# Shaping a minibinder against SixA

The target is the phosphohistidine phosphatase SixA, from an unclassified member of the Elusimicrobiota: MTELVFMRHGHSLSSREAGVASDSERPLSPRGEQEAREAARHLAAAGFTPGRIVSSPLARARRTAEIAAEVFPGAARETASQLSDGPAQALLTLIEGLACGGGRVLVVGHQPLLGAIAGYFTGSESYDLAPAGFVRVSPAERPGPSSLVEFYSPPPPKDPS

The starting design is a 94-residue minibinder: SRFLAEVEAGIRRFAREPPSDPEARAVYDSVSGRSPEEARRRVRFLKVGLEQATSPELYRLSRYGLVGSALAAAREARTPEERAERAIRLLREA

The two are predicted to dock like this:
Amino acid sequence: MTELVFMRHGHSLSSREAGVASDSERPLSPRGEQEAREAARHLAAAGFTPGRIVSSPLARARRTAEIAAEVFPGAARETASQLSDGPAQALLTLIEGLACGGGRVLVVGHQPLLGAIAGYFTGSESYDLAPAGFVRVSPAERPGPSSLVEFYSPPPPKDPS
Amino acid sequence: SRFLAEVEAGIRRFAREPPSDPEARAVYDSVSGRSPEEARRRVRFLKVGLEQATSPELYRLSRYGLVGSALAAAREARTPEERAERAIRLLREA
Repeated sequence: MTELVFMRHGHSLSSREAGVASDSERPLSPRGEQEAREAARHLAAAGFTPGRIVSSPLARARRTAEIAAEVFPGAARETASQLSDGPAQALLTLIEGLACGGGRVLVVGHQPLLGAIAGYFTGSESYDLAPAGFVRVSPAERPGPSSLVEFYSPPPPKDPS
Repeated sequence: SRFLAEVEAGIRRFAREPPSDPEARAVYDSVSGRSPEEARRRVRFLKVGLEQATSPELYRLSRYGLVGSALAAAREARTPEERAERAIRLLREA
């Protein structure tokens, strides 16, 4: 049964905080790394084991996918530029192709389009994804919207100090 | 918004005849056969995508997908004028 998870990349440092020249190089923060790992472990515990992890090529999305790949060592990892800066029509074509592939796919991308495409599948308005948050959908065999399996947000930090 | 006005003009134009430009036609044709229910969901998504377009090329392609989807959602209209009116109403309400 095909399932898709639409995960927003983890919490990230600004370019200034990280000392990098461009937005594309912005890394995850330490919080973002921890939250990405917790989200992937949550998916594993829920019985979602992806065969593929497809991410935006931006550093923060690639790192989120890398962290997920540590939890899912059997998954093939790849990037797709449509997740970062392609036309929205091209993004939709990509994701529809993944949905037709007959497996479980973890998709790592950016707001607001990632929440919007999850809403396209479930037949609802866009989801407001937190960093490392996700929407898990299960396409129905019949025509119509996909089932919403889970809308996940990382819990608040335990100790802000 | 300016983007929506351009989409509305495209809807009126392409309700009568599909786009002649081959790249635009390919995008338009890829959405034309979708059910009205799916086409309405695509309008909602592509409207967000149009608002996020950062280059003239990304804007142009997103516009054709949105026009085609809005017209597909209004496929049951009896005339091109009625179809355009329904598609524009859908676009504004989505």

The site on the target is a largely hydrophobic helical patch that includes Ala88, Leu92, Leu113, Ala116, Ile117 and Tyr120. Around it lie Glu96 and the loops holding Pro87 and Gly123. The binder lays its third helix across the patch, flanked by a loop and its fourth helix.

All structures and binding effects here come from computer models, and none has been tested experimentally. Each design makes its replacements in the parent, the best binder so far, and is compared with it.

## The hydrophobic patch

Phenylalanine 45 to lysine, with glycine 49 to aspartate: good idea or bad idea for binding?

Prediction: Bad idea; binding drops sharply. In the parent, Phe45 rests against the target's Ala88, Leu92, Leu113, Ala116 and Ile117, while Gly49 grazes Ala88 and Leu113. The new design finds no reliable binding position, plausibly because burying charges against such an oily surface is costly.

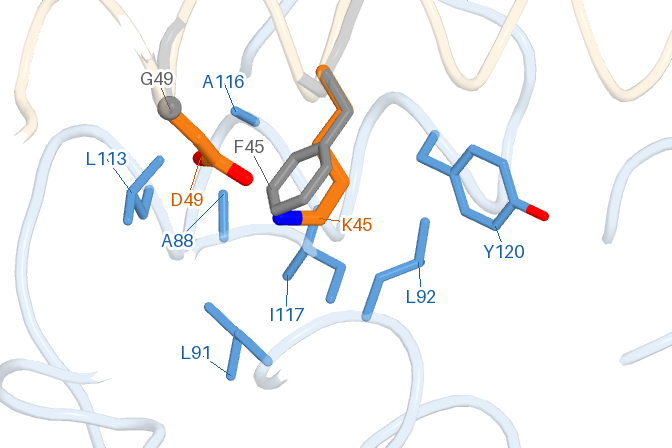
Phenylalanine 45 to lysine and glycine 49 to aspartate, overlaid on the parent's pose near the target's Ala88, Leu92 and Leu113, with old side chains gray, new ones orange and target residues blue. These views use one predicted model apiece and draw its polar contacts as dashes; some don't hold up in repeat predictions, and the text doesn't count them.

Is it true that arginine 42 to leucine, with leucine 58 to glutamine, would leave binding unaffected?

Prediction: No, binding would rise, and this becomes the parent. Leu42 gives up arginine's salt bridge to the target's Glu96 but keeps touching Leu92 and Tyr120, which may suit a nonpolar neighbor better. On the fourth helix, Gln58 stays against the target's Gly86 and Pro87 and adds a hydrogen bond to the Gly86 backbone. The binder's Arg34 also gains one to the target's Tyr120. Either replacement could be responsible.

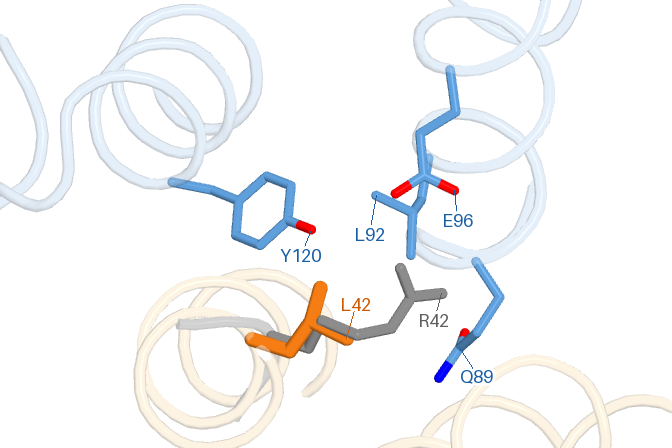
Arginine 42 to leucine beside the target's Leu92, Glu96 and Tyr120.

Does phenylalanine 45 to isoleucine, with serine 62 to alanine, reduce the binder's affinity?

Prediction: Yes, affinity seems to fall steeply. Ile45 touches the target's Ala116, Ile117 and Tyr120 but loses Ala88, Leu91 and Leu113. Position 62 only skims the target either way. A short, branched side chain probably cannot span the patch as the ring does.

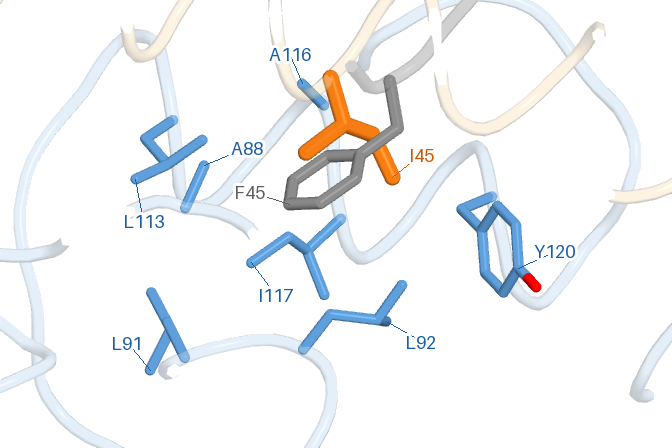
Phenylalanine 45 to isoleucine among the target's Ala88, Leu91, Leu113, Ala116 and Ile117.

Is leucine 46 to phenylalanine, with glycine 65 to serine, likely to make the binder stickier?

Prediction: Yes, likely stickier, and both replacements carry forward into a new parent. Phe46 keeps leucine's contacts with the target's Ala88 and Gln89 and extends to Leu92, while position 65 still just brushes Gln89. The binder's Gln58 switches its hydrogen bond to the target's Asp85. Wider hydrophobic coverage is a plausible cause, though serine could also steady the fourth helix.

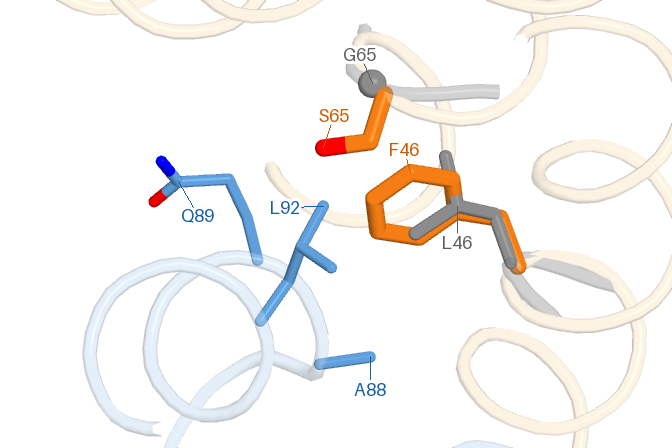
Leucine 46 to phenylalanine and glycine 65 to serine near the target's Ala88, Gln89 and Leu92.

## The flanks of the patch

What about arginine 41 to isoleucine, with arginine 44 to tyrosine: good idea or bad?

Prediction: Bad idea; binding drops. Arg41 hydrogen-bonds to the backbone of the target's Tyr120 and touches Gly123 and Pro145. Isoleucine's side chain cannot make that bond, and it loses Pro145 too. Tyr44 gains firmer contact with the target's Glu125 and Ser126, apparently without making up the difference.

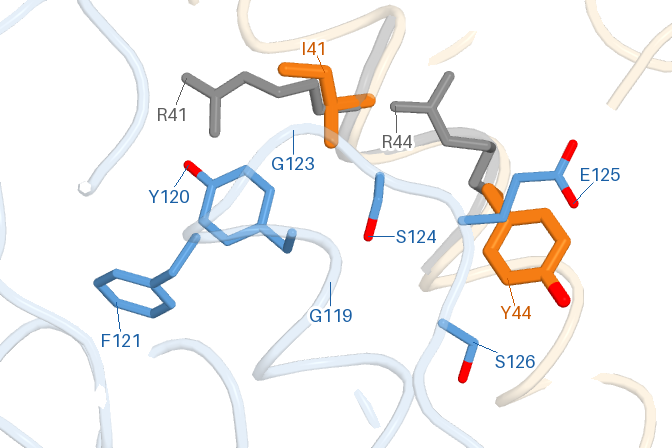
Arginine 41 to isoleucine and arginine 44 to tyrosine along the target's Tyr120, Gly123, Glu125 and Ser126.

Would arginine 34 to serine, with phenylalanine 46 to alanine, leave binding unaffected?

Prediction: No, binding would drop a great deal. In the binder's loop, Arg34 forms a salt bridge with the target's Glu96 and a hydrogen bond with Tyr120. Phe46 covers the target's Ala88, Gln89 and Leu92. Neither small substitute keeps a lasting contact, so a polar anchor and a hydrophobic one vanish together.

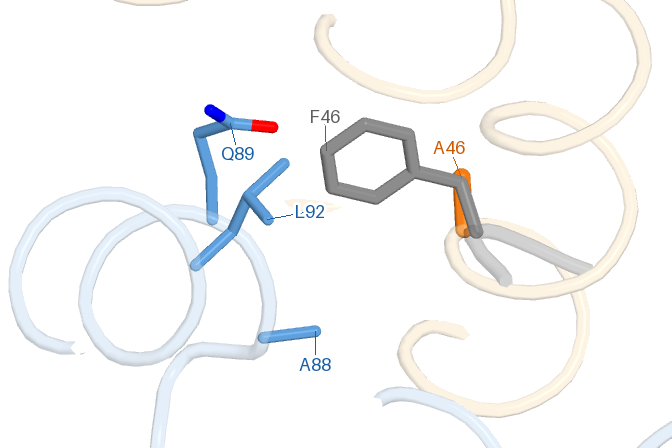
Phenylalanine 46 to alanine opposite the target's Ala88, Gln89 and Leu92.

Does valine 48 to methionine, with glutamine 52 to tyrosine, reduce affinity?

Prediction: No, affinity seems steady, and the parent stays. Further along the third helix, Met48 meets the target's Pro112 and Ala116 just as valine does, and Tyr52 meets Pro112 just as glutamine does. The added bulk finds no new partners.

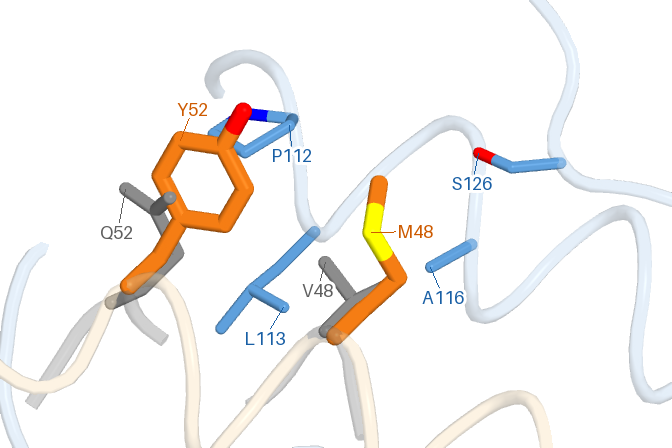
Valine 48 to methionine and glutamine 52 to tyrosine by the target's Pro112 and Ala116.

## The scaffold and the central helix

Is leucine 4 to aspartate, with alanine 77 to glycine, likely to make the binder stickier?

Prediction: No, likely unchanged. These positions, in the first helix and a loop, have no persistent contact with the target before or after.

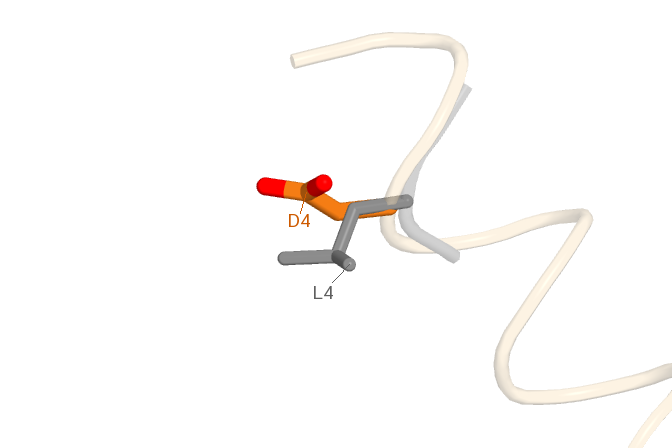
Leucine 4 to aspartate, with no target residue close enough to draw.

Phenylalanine 45 to alanine, plus glutamine 58 to glutamate: good or bad for binding?

Prediction: Bad; binding drops. Of the broad target surface under Phe45, alanine reaches only Ala116. Glu58 stays by the target's Pro87 but loses Gly86 and the bond to Asp85. The missing ring is the likelier cause, though the contacts don't explain why this design suffers less than the Ile45 one.

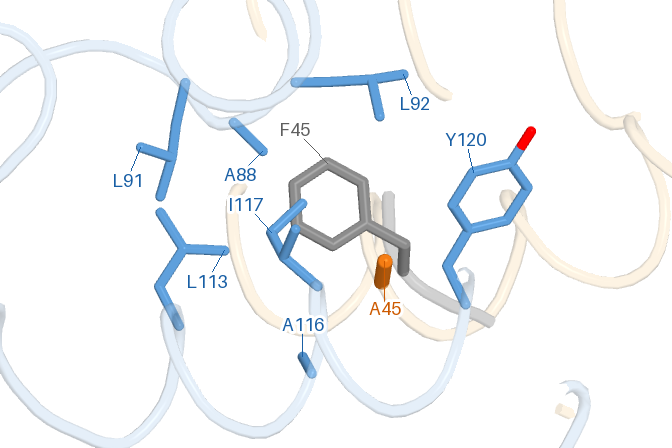
Phenylalanine 45 to alanine facing the target's Leu92, Leu113, Ala116 and Ile117.

## Around the target's Tyr120 and Pro87

Is it true that arginine 34 to leucine, with glutamate 57 to arginine, would leave binding unaffected?

Prediction: No, binding would drop. Leu34 keeps neither the salt bridge to the target's Glu96 nor the hydrogen bond to Tyr120, and the binder's Glu38 also leaves that tyrosine. Position 57 makes no lasting contact in either form, which points toward the loss of Arg34.

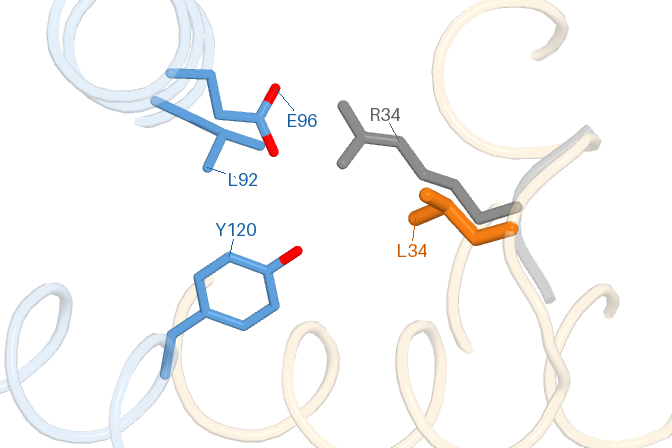
Arginine 34 to leucine near the target's Leu92, Glu96 and Tyr120.

Does arginine 41 to tyrosine, with glutamine 58 to alanine, reduce affinity?

Prediction: No, affinity seems steady. Tyr41 still lies against the target's Tyr120 and Gly123, and it hydrogen-bonds to the backbone of Gly123 instead of Tyr120. One bond may stand in for the other. Ala58 retains only the target's Gly86, at no evident cost.

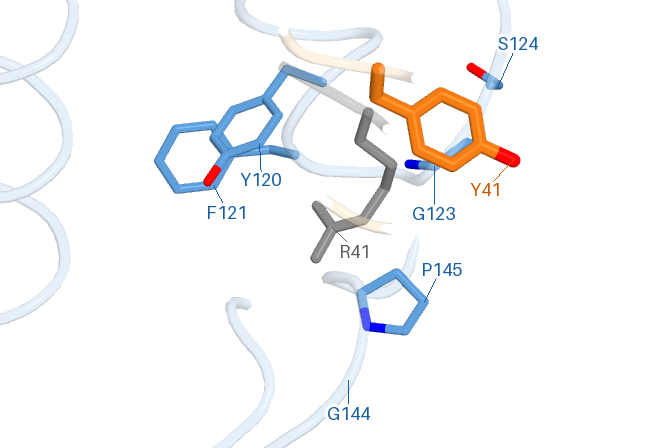
Arginine 41 to tyrosine beside the target's Tyr120, Gly123 and Pro145.

Is arginine 41 to lysine, with leucine 42 to methionine, likely to make the binder stickier?

Prediction: No, likely less sticky. Met42 preserves leucine's contacts with the target's Leu92 and Tyr120. Lys41 still touches Tyr120 but loses the backbone bond, along with the target's Gly123 and Pro145. This suggests that hydrogen bonding matters more than positive charge at position 41.

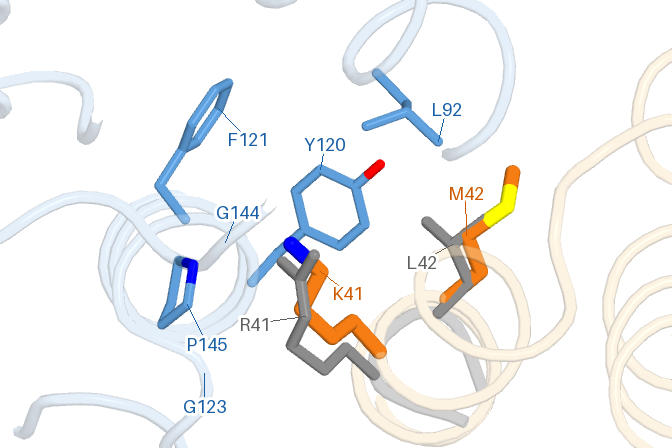
Arginine 41 to lysine and leucine 42 to methionine around the target's Leu92, Tyr120 and Gly123.

Leucine 4 to aspartate, together with leucine 61 to glutamine: good idea or bad?

Prediction: Neither, really. Binding holds steady. Asp4 remains away from the interface, and Gln61 only grazes the target's Pro87, where leucine sits snugly. That fourth-helix contact appears to contribute little.

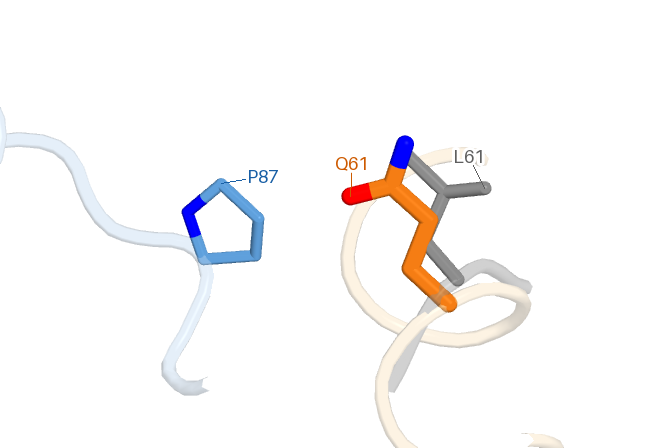
Leucine 61 to glutamine next to the target's Pro87.

Would arginine 41 to tyrosine, with glutamine 58 to serine, leave binding unaffected?

Prediction: Yes, essentially unaffected. Tyr41 again bonds to the backbone of the target's Gly123 and now touches Ser124 too. Ser58 keeps the target's Gly86 and Pro87 but not the bond to Asp85, which looks dispensable.

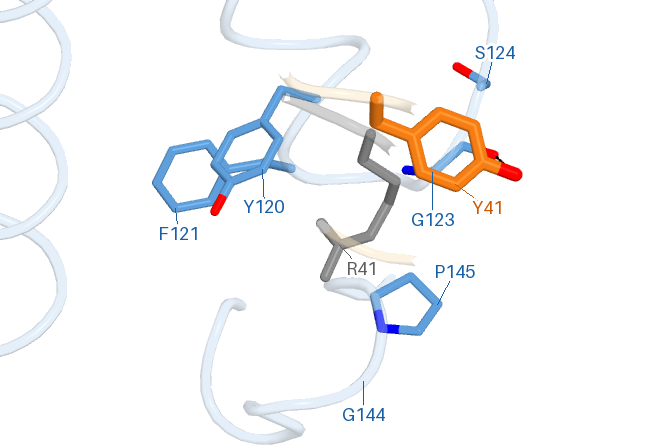
Arginine 41 to tyrosine near the target's Tyr120, Gly123 and Ser124.

Does arginine 41 to tyrosine, with leucine 61 to isoleucine, reduce affinity?

Prediction: No, affinity seems to hold. Tyr41 repeats its backbone bond to the target's Gly123, and Ile61 takes over leucine's contact with Pro87. With Gln58 intact this time, tyrosine looks like an even trade for arginine.

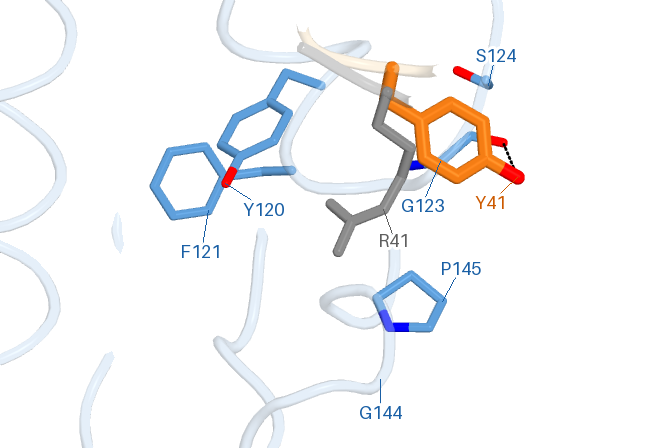
Arginine 41 to tyrosine alongside the target's Tyr120, Phe121 and Gly123.

Is glutamate 38 to alanine, with leucine 61 to histidine, likely to make the binder stickier?

Prediction: No, likely unchanged. On the third helix, Glu38 hydrogen-bonds to the target's Tyr120 but sits near the similarly charged Glu96. Alanine removes both the bond and the repulsion, which may cancel out. His61 maintains contact with the target's Pro87.

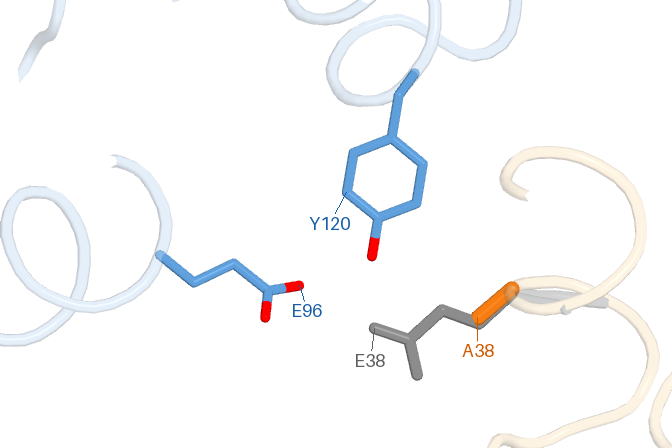
Glutamate 38 to alanine by the target's Glu96 and Tyr120.

Arginine 34 to asparagine, with leucine 42 to isoleucine: good idea or bad for binding?

Prediction: Bad idea; binding drops sharply. The shorter, neutral Asn34 loses hold of the target's Glu96 and Tyr120. Ile42 touches the target's Leu92 and Tyr120 as leucine does, but its branching near the backbone may suit a helix less well and add to the loss.

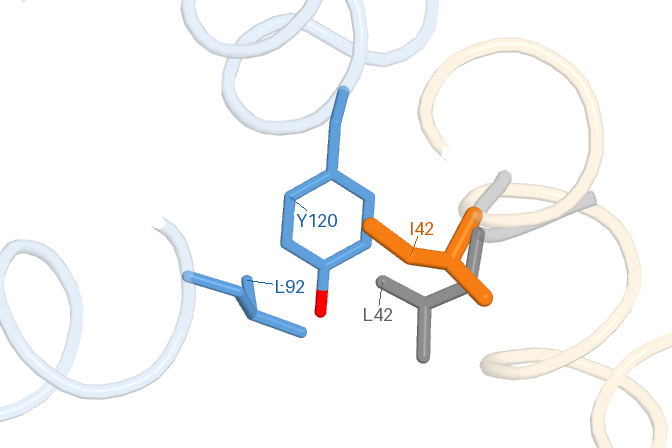
Leucine 42 to isoleucine against the target's Leu92 and Tyr120.

Is it true that glutamate 38 to lysine, with glutamine 58 to glutamate, would leave binding unaffected?

Prediction: Yes, essentially unaffected. Lys38 rests on the target's Tyr120 without the hydrogen bond, and gains no salt bridge to Glu96. Glu58 trades the bond to the target's Asp85 for one to the Gly86 backbone. Its acceptability here supports blaming Ala45 for the earlier decline.

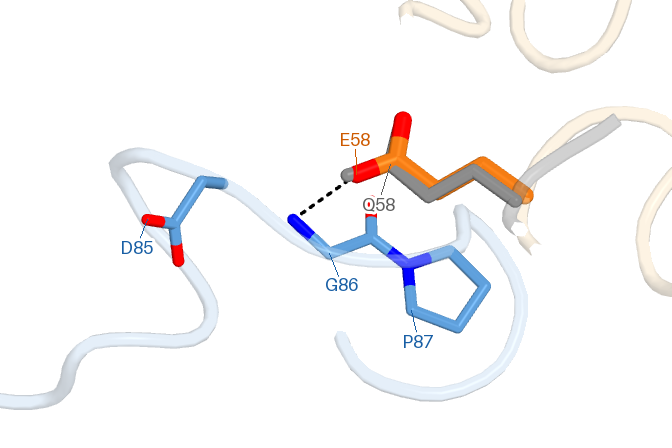
Glutamine 58 to glutamate beside the target's Asp85, Gly86 and Pro87.

## What the target wants

The best design carries arginine 42 to leucine, leucine 46 to phenylalanine, leucine 58 to glutamine and glycine 65 to serine. Its modeled interface is confident, and it is predicted to bind far better than the starting design.

Its sequence: SRFLAEVEAGIRRFAREPPSDPEARAVYDSVSGRSPEEARRLVRFFKVGLEQATSPEQYRLSRYSLVGSALAAAREARTPEERAERAIRLLREA

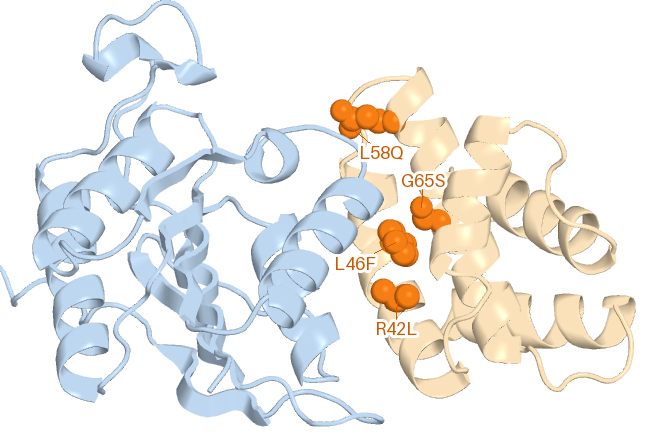
The final complex, with the target pale blue, the binder pale orange and side chains that differ from the start as orange spheres.

The predictions favor a hydrophobic center on the binder: Phe45 spanning the target's patch, Phe46 reaching Leu92, and Leu42 against Leu92 and Tyr120. At the border, they favor Arg34 pairing with the target's Glu96, and a long side chain at binder position 41, arginine or tyrosine, that can hydrogen-bond to the target's backbone. Binder positions 38, 48, 52, 58 and 61 appear more forgiving.

Since replacements come in pairs, these individual roles are inferences. The models argue for avoiding charges in the hydrophobic center, smaller side chains at binder positions 45 and 46, and replacements at 34 or 41 that leave the target's polar groups without a partner.